Engineer: A loop histidine, the residue that carries phosphate, marks our site on the bacterial phosphocarrier protein HPr.

The target sequence is: MANKTVEITNETGLHTRPGNEFVSLAKTFSSQIEVENQDGKRVKGTSLLKLLSLGIKKGTKVTVYAEGEDAEQAVEQLANLLENLKD

The starting minibinder, 94 residues long, is: SLPYRILDEGVKVMIKFIQDVEADPEVLNERNVRRFERRVKRMIRRVFVNNPRAGRRIIRELERKLNAVIKSKDVDDLVSAINDFIIAILKELQ

This is the structural model for those sequences.
């Protein structure tokens, strides 16, 4: 089990296109992926619609959780994606 | 870009509809699904104004999936259909 918290810095946040990029990457790992916003709402990181429902925008602190064989790699790569979001 | 911004606004409508259904299952009925379908079709046509053939393909898929949802009245089928739909739009915009 692994987790990492990142702060979203891009102006548009985790909107539809980068949300799909996150989901696509999350699906490549065998670990179970969850994403939690700072309000404590926690969703599966492989559900695009649920991920988008978190309302992740600039300034949101987001925690990625992974549980499984590749949990550390999953958290590292998914957190890196979130840290490097572009508008 | 304008197509992605239009999609982002449409996704807000989609999330709201699912939330309404989750709060009251009677919302998932033919009348409301057809109203939702019309709003989404208008969004698709705007997103694909310069590629209307892709827009028509996506509309046909939307119609098929929502017809099935009307029959099942299953919110999980609605969520799955909407997820597939958003992903299909993104693939066409790539």
């Amino acid at each position: 089990m692994a987790n990492k918290t990142v702060e979203i810095t891009n102006e548009t946040g985790l909107h539809t296109r980068p949300g799909n990029e996150f989901v696509s990457l999350a699906k490549t790992f065998s670990s179970q992926i969850e994403v939690e916003n700072q309000d404590g709402k926690r969703v599966k990181g492989t559900s695009l619609l649920k991920l988008l429902s978190l309302g992740i925008k600039k300034g949101t602190k987001v925690t990625v959780y992974a549980e499984g064989e590749d949990a550390e790699q999953a958290v590292e790569q998914l957190a890196n994606l979130l840290e490097n979001l572009k508008d | 870009s304008l197509p992605y911004r239009i999609l982002d606004e449409g996704v807000k409508v989609m999330i709201k509809f699912i939330q309404d259904v989750e709060a009251d299952p009677e919302v998932l009925n033919e009348r409301n699904v057809r109203r939702f379908e019309r709003r989404v079709k208008r969004m698709i046509r705007r997103v694909f104004v310069n590629n209307p053939r892709a827009g028509r393909r996506i509309i046909r898929e939307l119609e098929r999936k929502l017809n099935a949802v009307i029959k099942s009245k299953d919110v999980d089928d609605l969520v799955s259909a909407i997820n597939d739909f958003i992903i299909a739009i993104l693939k066409e915009l790539q």

How do they meet?

Analyst: All the structures and binding effects here come from prediction, with none measured in a laboratory. The binder uses helices 1 and 4. Its D8 hydrogen-bonds to target H15 and T16, while its Y4, L7 and L90 cover target T16, R17 and N20. Binder V11, I15, I18, I82 and I86 meet a hydrophobic patch formed by target L48, L49 and L52. Binder N83 hydrogen-bonds to the target backbone, and binder E22 pairs with target K50.

Engineer: What does I to F at position 15, in helix 1, do?

Analyst: It is predicted to diminish binding, so the start remains the parent, the best design so far. Isoleucine rests against target L52 and S53. The ring also reaches target L49, but binder I18 loses that leucine, which suggests crowding.

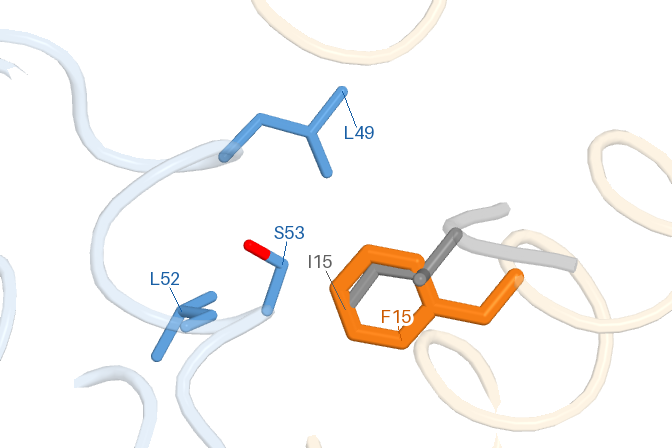
I to F at position 15, with the old side chain gray, the new one orange, and target L49, L52 and S53 blue. Only one of the repeated predictions is pictured each time, with dashes for its possible hydrogen bonds; a bond that most other predictions lack is treated as absent in the text.

Engineer: And I to A at position 15?

Analyst: Computed binding goes down. Alanine only grazes target L49 and S53, and binder D8 stops packing against target H15. New contacts between binder N83 and target L48 apparently cannot compensate.

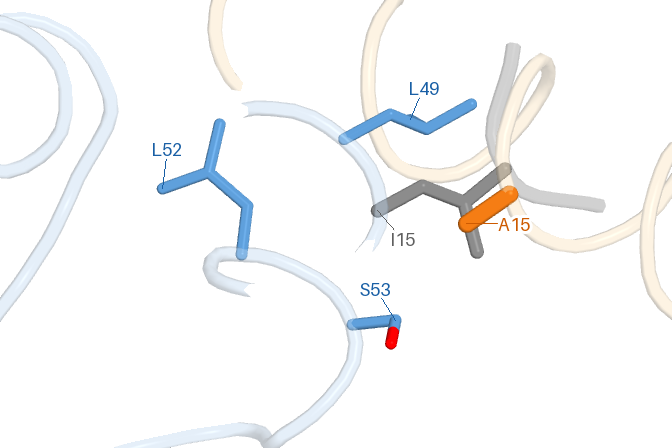
I to A at position 15, with target L49, L52 and S53.

Engineer: What about L to Y at position 90, in helix 4?

Analyst: That candidate is a far poorer predicted binder. Leucine fits against target T16, R17 and N20. Tyrosine may be too bulky there, though no reliable complex emerges to show it.

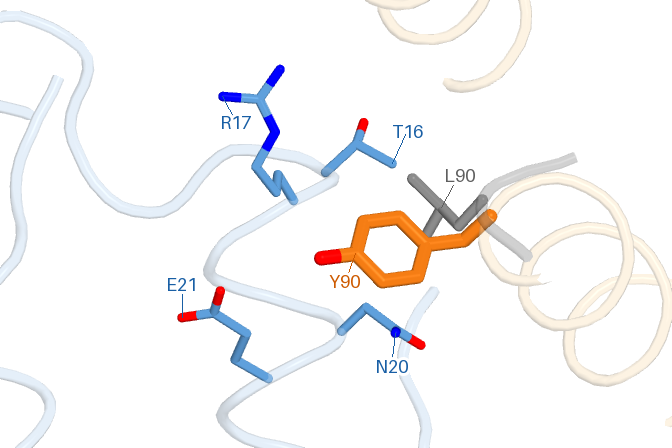
L to Y at position 90, with target T16, R17, N20 and E21.

Engineer: Take L to A at position 7 with I to N at position 86.

Analyst: The modelled interaction gets much weaker, and the binder's placement becomes uncertain. Binder L7 normally covers target T16, and binder I86 covers target L48. Both substitutions remove hydrophobic surface, so either could be responsible.

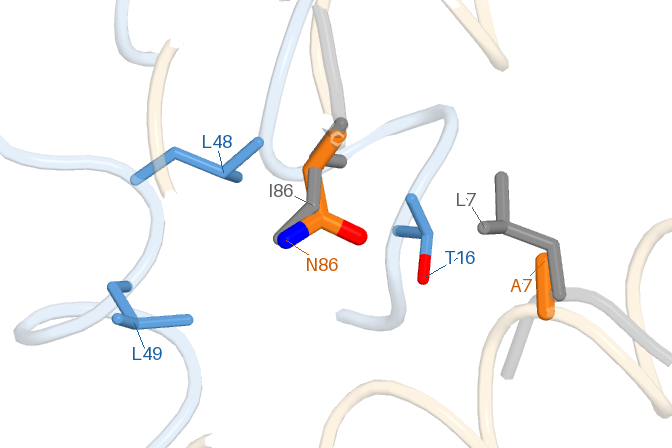
L to A at position 7 and I to N at position 86, with target T16, L48 and L49.

Engineer: How does V to Q at position 11, in helix 1, fare?

Analyst: Computed binding drops sharply. Valine touches target L52, whereas glutamine yields no dependable arrangement. Its longer, polar side chain probably suits that leucine poorly.

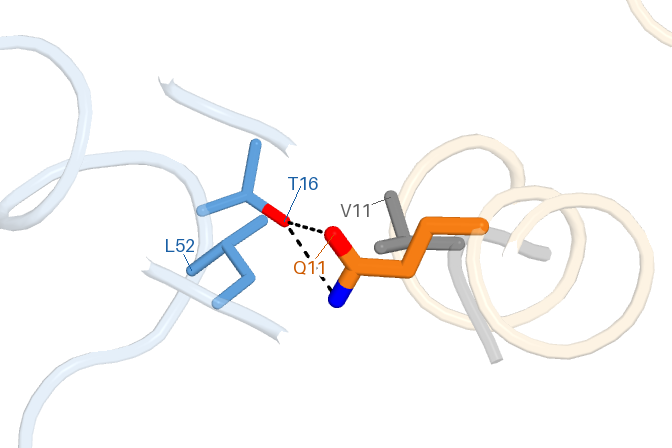
V to Q at position 11, with target T16 and L52.

Engineer: And V to A at position 11 with F to I at position 85?

Analyst: The pair is predicted to boost binding, and this candidate becomes the parent. Alanine just brushes target T16, L49 and L52, while binder I86 gains contact with target T16. Position 85, in helix 4, has no lasting target contact either way. The helices may settle closer, but neither substitution can be credited alone.

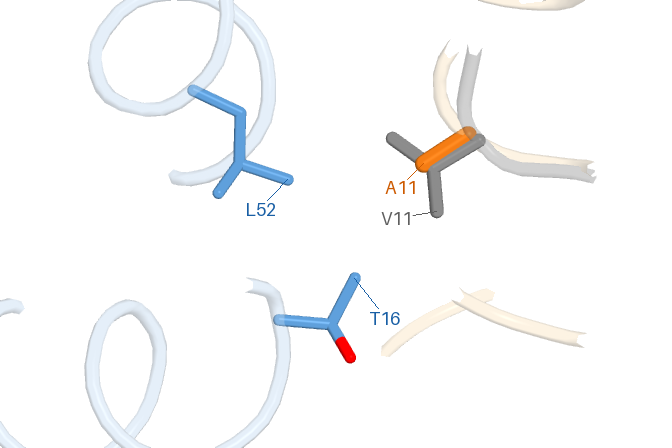
V to A at position 11, with target T16 and L52.

Engineer: What happens with N to W at position 83, in helix 4?

Analyst: The modelled interaction weakens greatly. In this parent, asparagine lies against target L48 and hydrogen-bonds to target S47 and the L49 backbone. Tryptophan presumably cannot reproduce those bonds, and the binder finds no clear placement.

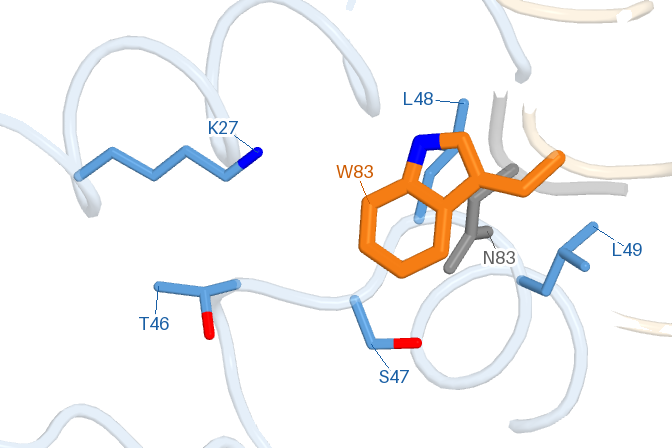
N to W at position 83, with target K27, T46, S47, L48 and L49.

Engineer: And M to L at position 14, in helix 1?

Analyst: Computed binding goes up, and the leucine is kept. Both residues merely skim target L49, and binder I86 loses target T16, so the contacts do not explain the gain.

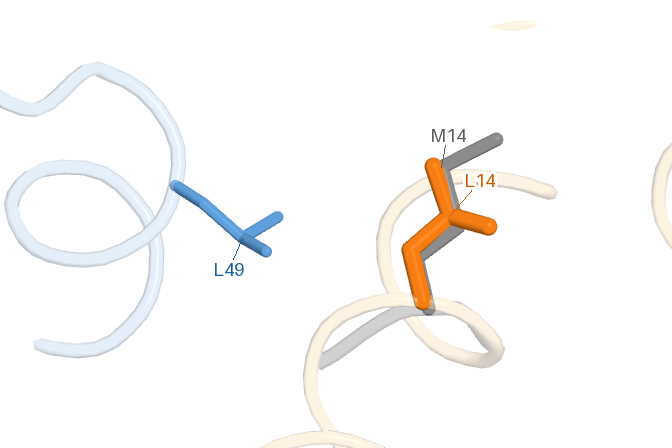
M to L at position 14, with target L49.

Engineer: What about D to A at position 8, in the same helix?

Analyst: It is predicted to diminish binding severely, leaving no trustworthy complex. Aspartate sits against target H15 and hydrogen-bonds to both the backbone and side chain of target T16. A methyl group can make neither bond, which likely explains the loss.

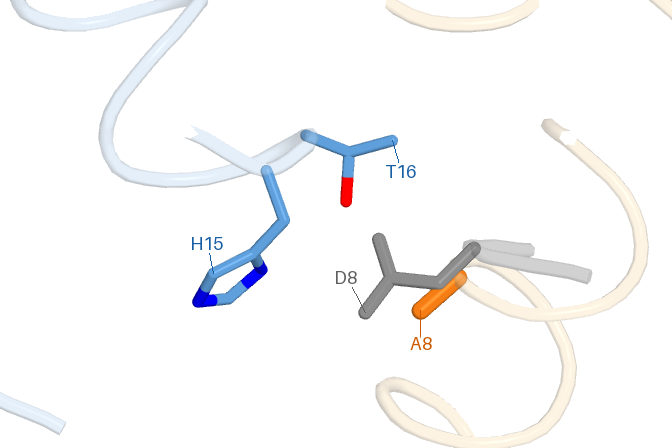
D to A at position 8, with target H15 and T16.

Engineer: Consider Y to H at position 4, early in helix 1.

Analyst: Predicted binding is essentially unchanged, and the parent keeps tyrosine. That ring leans on target R17, while histidine only grazes target T16 and R17, so close packing here seems dispensable.

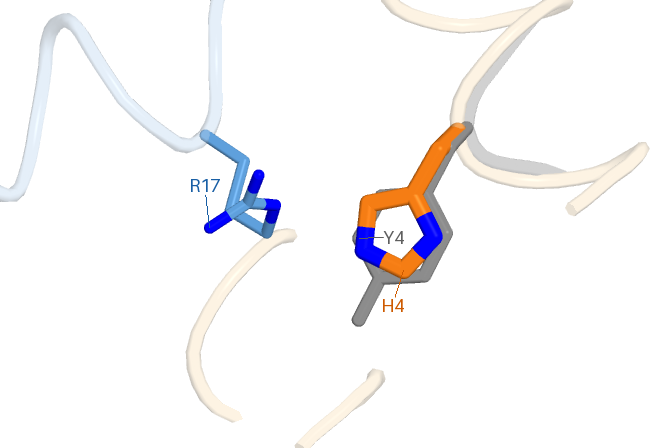
Y to H at position 4, with target R17.

Engineer: How about I to V at position 86, in helix 4?

Analyst: The modelled interaction gets stronger, giving a new parent. Isoleucine contacts target L48, whereas valine contacts both L48 and L49, and binder L14 now meets target L49 too. Losing one carbon may let the surfaces nest more closely.

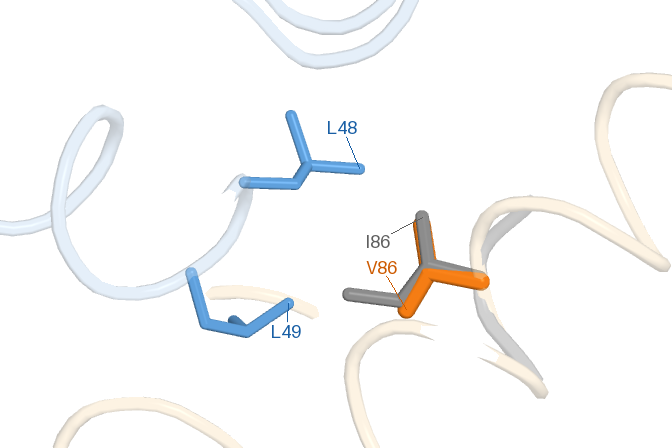
I to V at position 86, with target L48 and L49.

Engineer: And E to W at position 22, in helix 1?

Analyst: Computed binding falls steeply. The salt bridge to target K50 disappears, and tryptophan finds no stable partner. Binder L14 and I15 also lose target L49, and binder N83 loses its bond to target S47, so the charge pair may steady the wider interface.

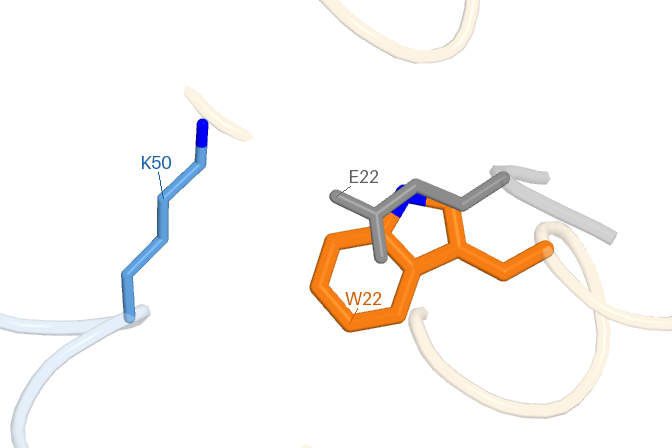
E to W at position 22, with target K50.

Engineer: Take A to I at position 11 with Q to R at position 19, both in helix 1.

Analyst: This is a much poorer predicted binder. Isoleucine presses on target L49 and L52, but binder L14 and I15 lose target L49, and binder D8 loses target H15. Where glutamine hardly reaches the target, arginine bonds to the S53 backbone yet brings its positive charge near target K41. Crowding, repulsion or both could be responsible.

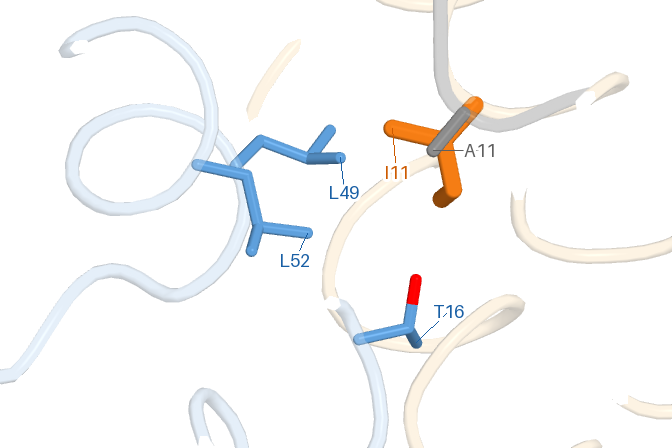
A to I at position 11, with target T16, L49 and L52.

Engineer: What does L to Y at position 14 do?

Analyst: It is predicted to diminish binding greatly. Tyrosine still meets target L49, but binder I15 loses that residue, and binder N83 loses its packing and backbone bond with target L48. The larger ring may wedge the surfaces apart.

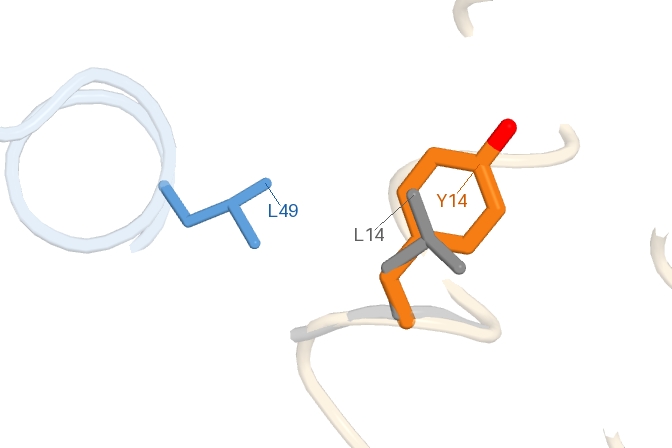
L to Y at position 14, with target L49.

Engineer: And Y to K at position 4?

Analyst: The modelled interaction becomes far weaker, with no convincing bound arrangement. Lysine replaces the ring beside target R17 with a positive charge. Repulsion is plausible, since the mostly neutral histidine is tolerated.

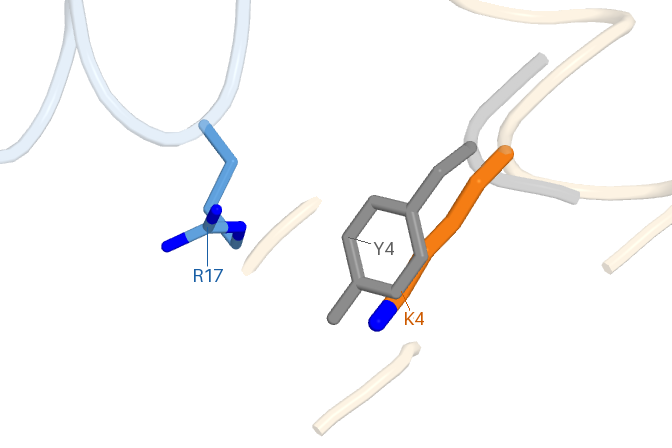
Y to K at position 4, with target R17.

Engineer: How does I to L at position 82, in helix 4, fare?

Analyst: It gives a better predicted binder, which becomes the parent. Leucine touches target L49 more lightly than isoleucine does, so the contacts offer no clear reason.

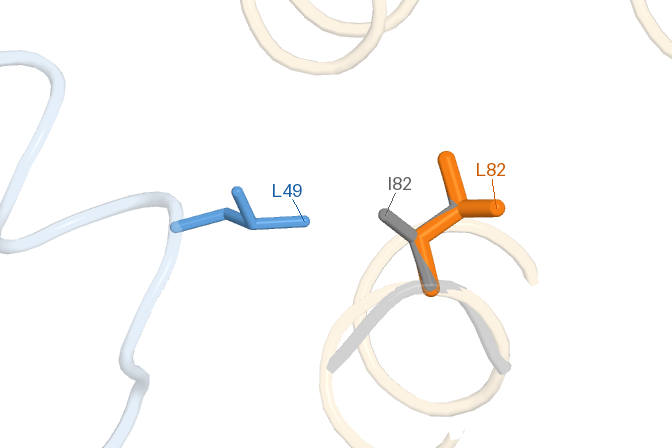
I to L at position 82, with target L49.

Engineer: And I to Y at position 15 with N to F at position 83?

Analyst: Computed binding goes far down, and the complex cannot be placed reliably. In the parent, I15 spans target L49, L52 and S53, while N83 bonds to target S47 and the backbones of L48 and L49. Both substitutions add bulk, and phenylalanine cannot form those bonds, but their effects cannot be separated.

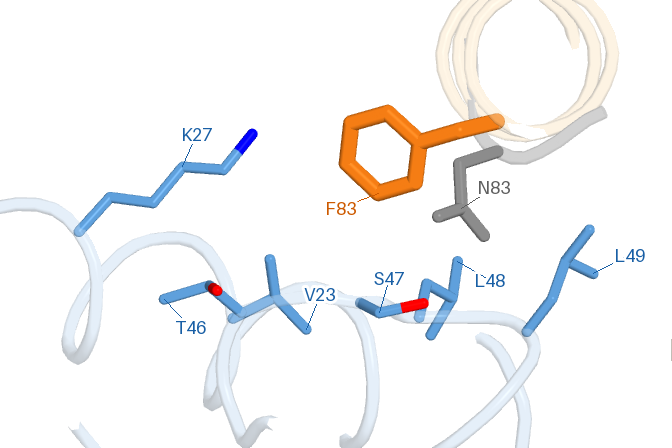
N to F at position 83, with target V23, K27, T46, S47, L48 and L49.

Engineer: Which candidate is best overall?

Analyst: The current parent, a far better predicted binder than the start, with a confidently modelled interface. It carries V to A at position 11, M to L at position 14, I to L at position 82, F to I at position 85 and I to V at position 86.

Its sequence is: SLPYRILDEGAKVLIKFIQDVEADPEVLNERNVRRFERRVKRMIRRVFVNNPRAGRRIIRELERKLNAVIKSKDVDDLVSALNDIVIAILKELQ

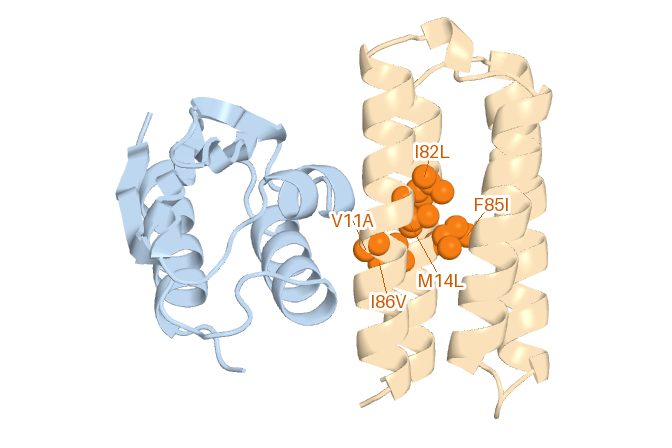
The whole final complex, with the target pale blue, the binder pale orange, and side chains that differ from the start as orange spheres.

Engineer: So what does this target want from a binder?

Analyst: The predictions favor three polar anchors on the binder: aspartate at position 8 for target H15 and T16, asparagine at 83 for target S47 and the adjoining backbone, and glutamate at 22 for target K50.

Around the target's leucine patch, they favor aliphatic side chains of modest size: leucine at binder positions 14 and 82, isoleucine at 15 and valine at 86, alongside the unchanged I18. Position 11 appears to prefer something small, though alanine's gain is seen only together with isoleucine at 85. Near target T16, R17 and N20, they favor binder leucines at 7 and 90 and tyrosine or histidine at 4.

They argue against large aromatic rings at binder positions 14, 15, 22, 83 and 90, against alanine at 8 or 15, and against lysine beside target R17. Polar replacements at 11 or 86 and a positive charge near target K41 also look unfavorable, although part of that evidence comes from paired substitutions.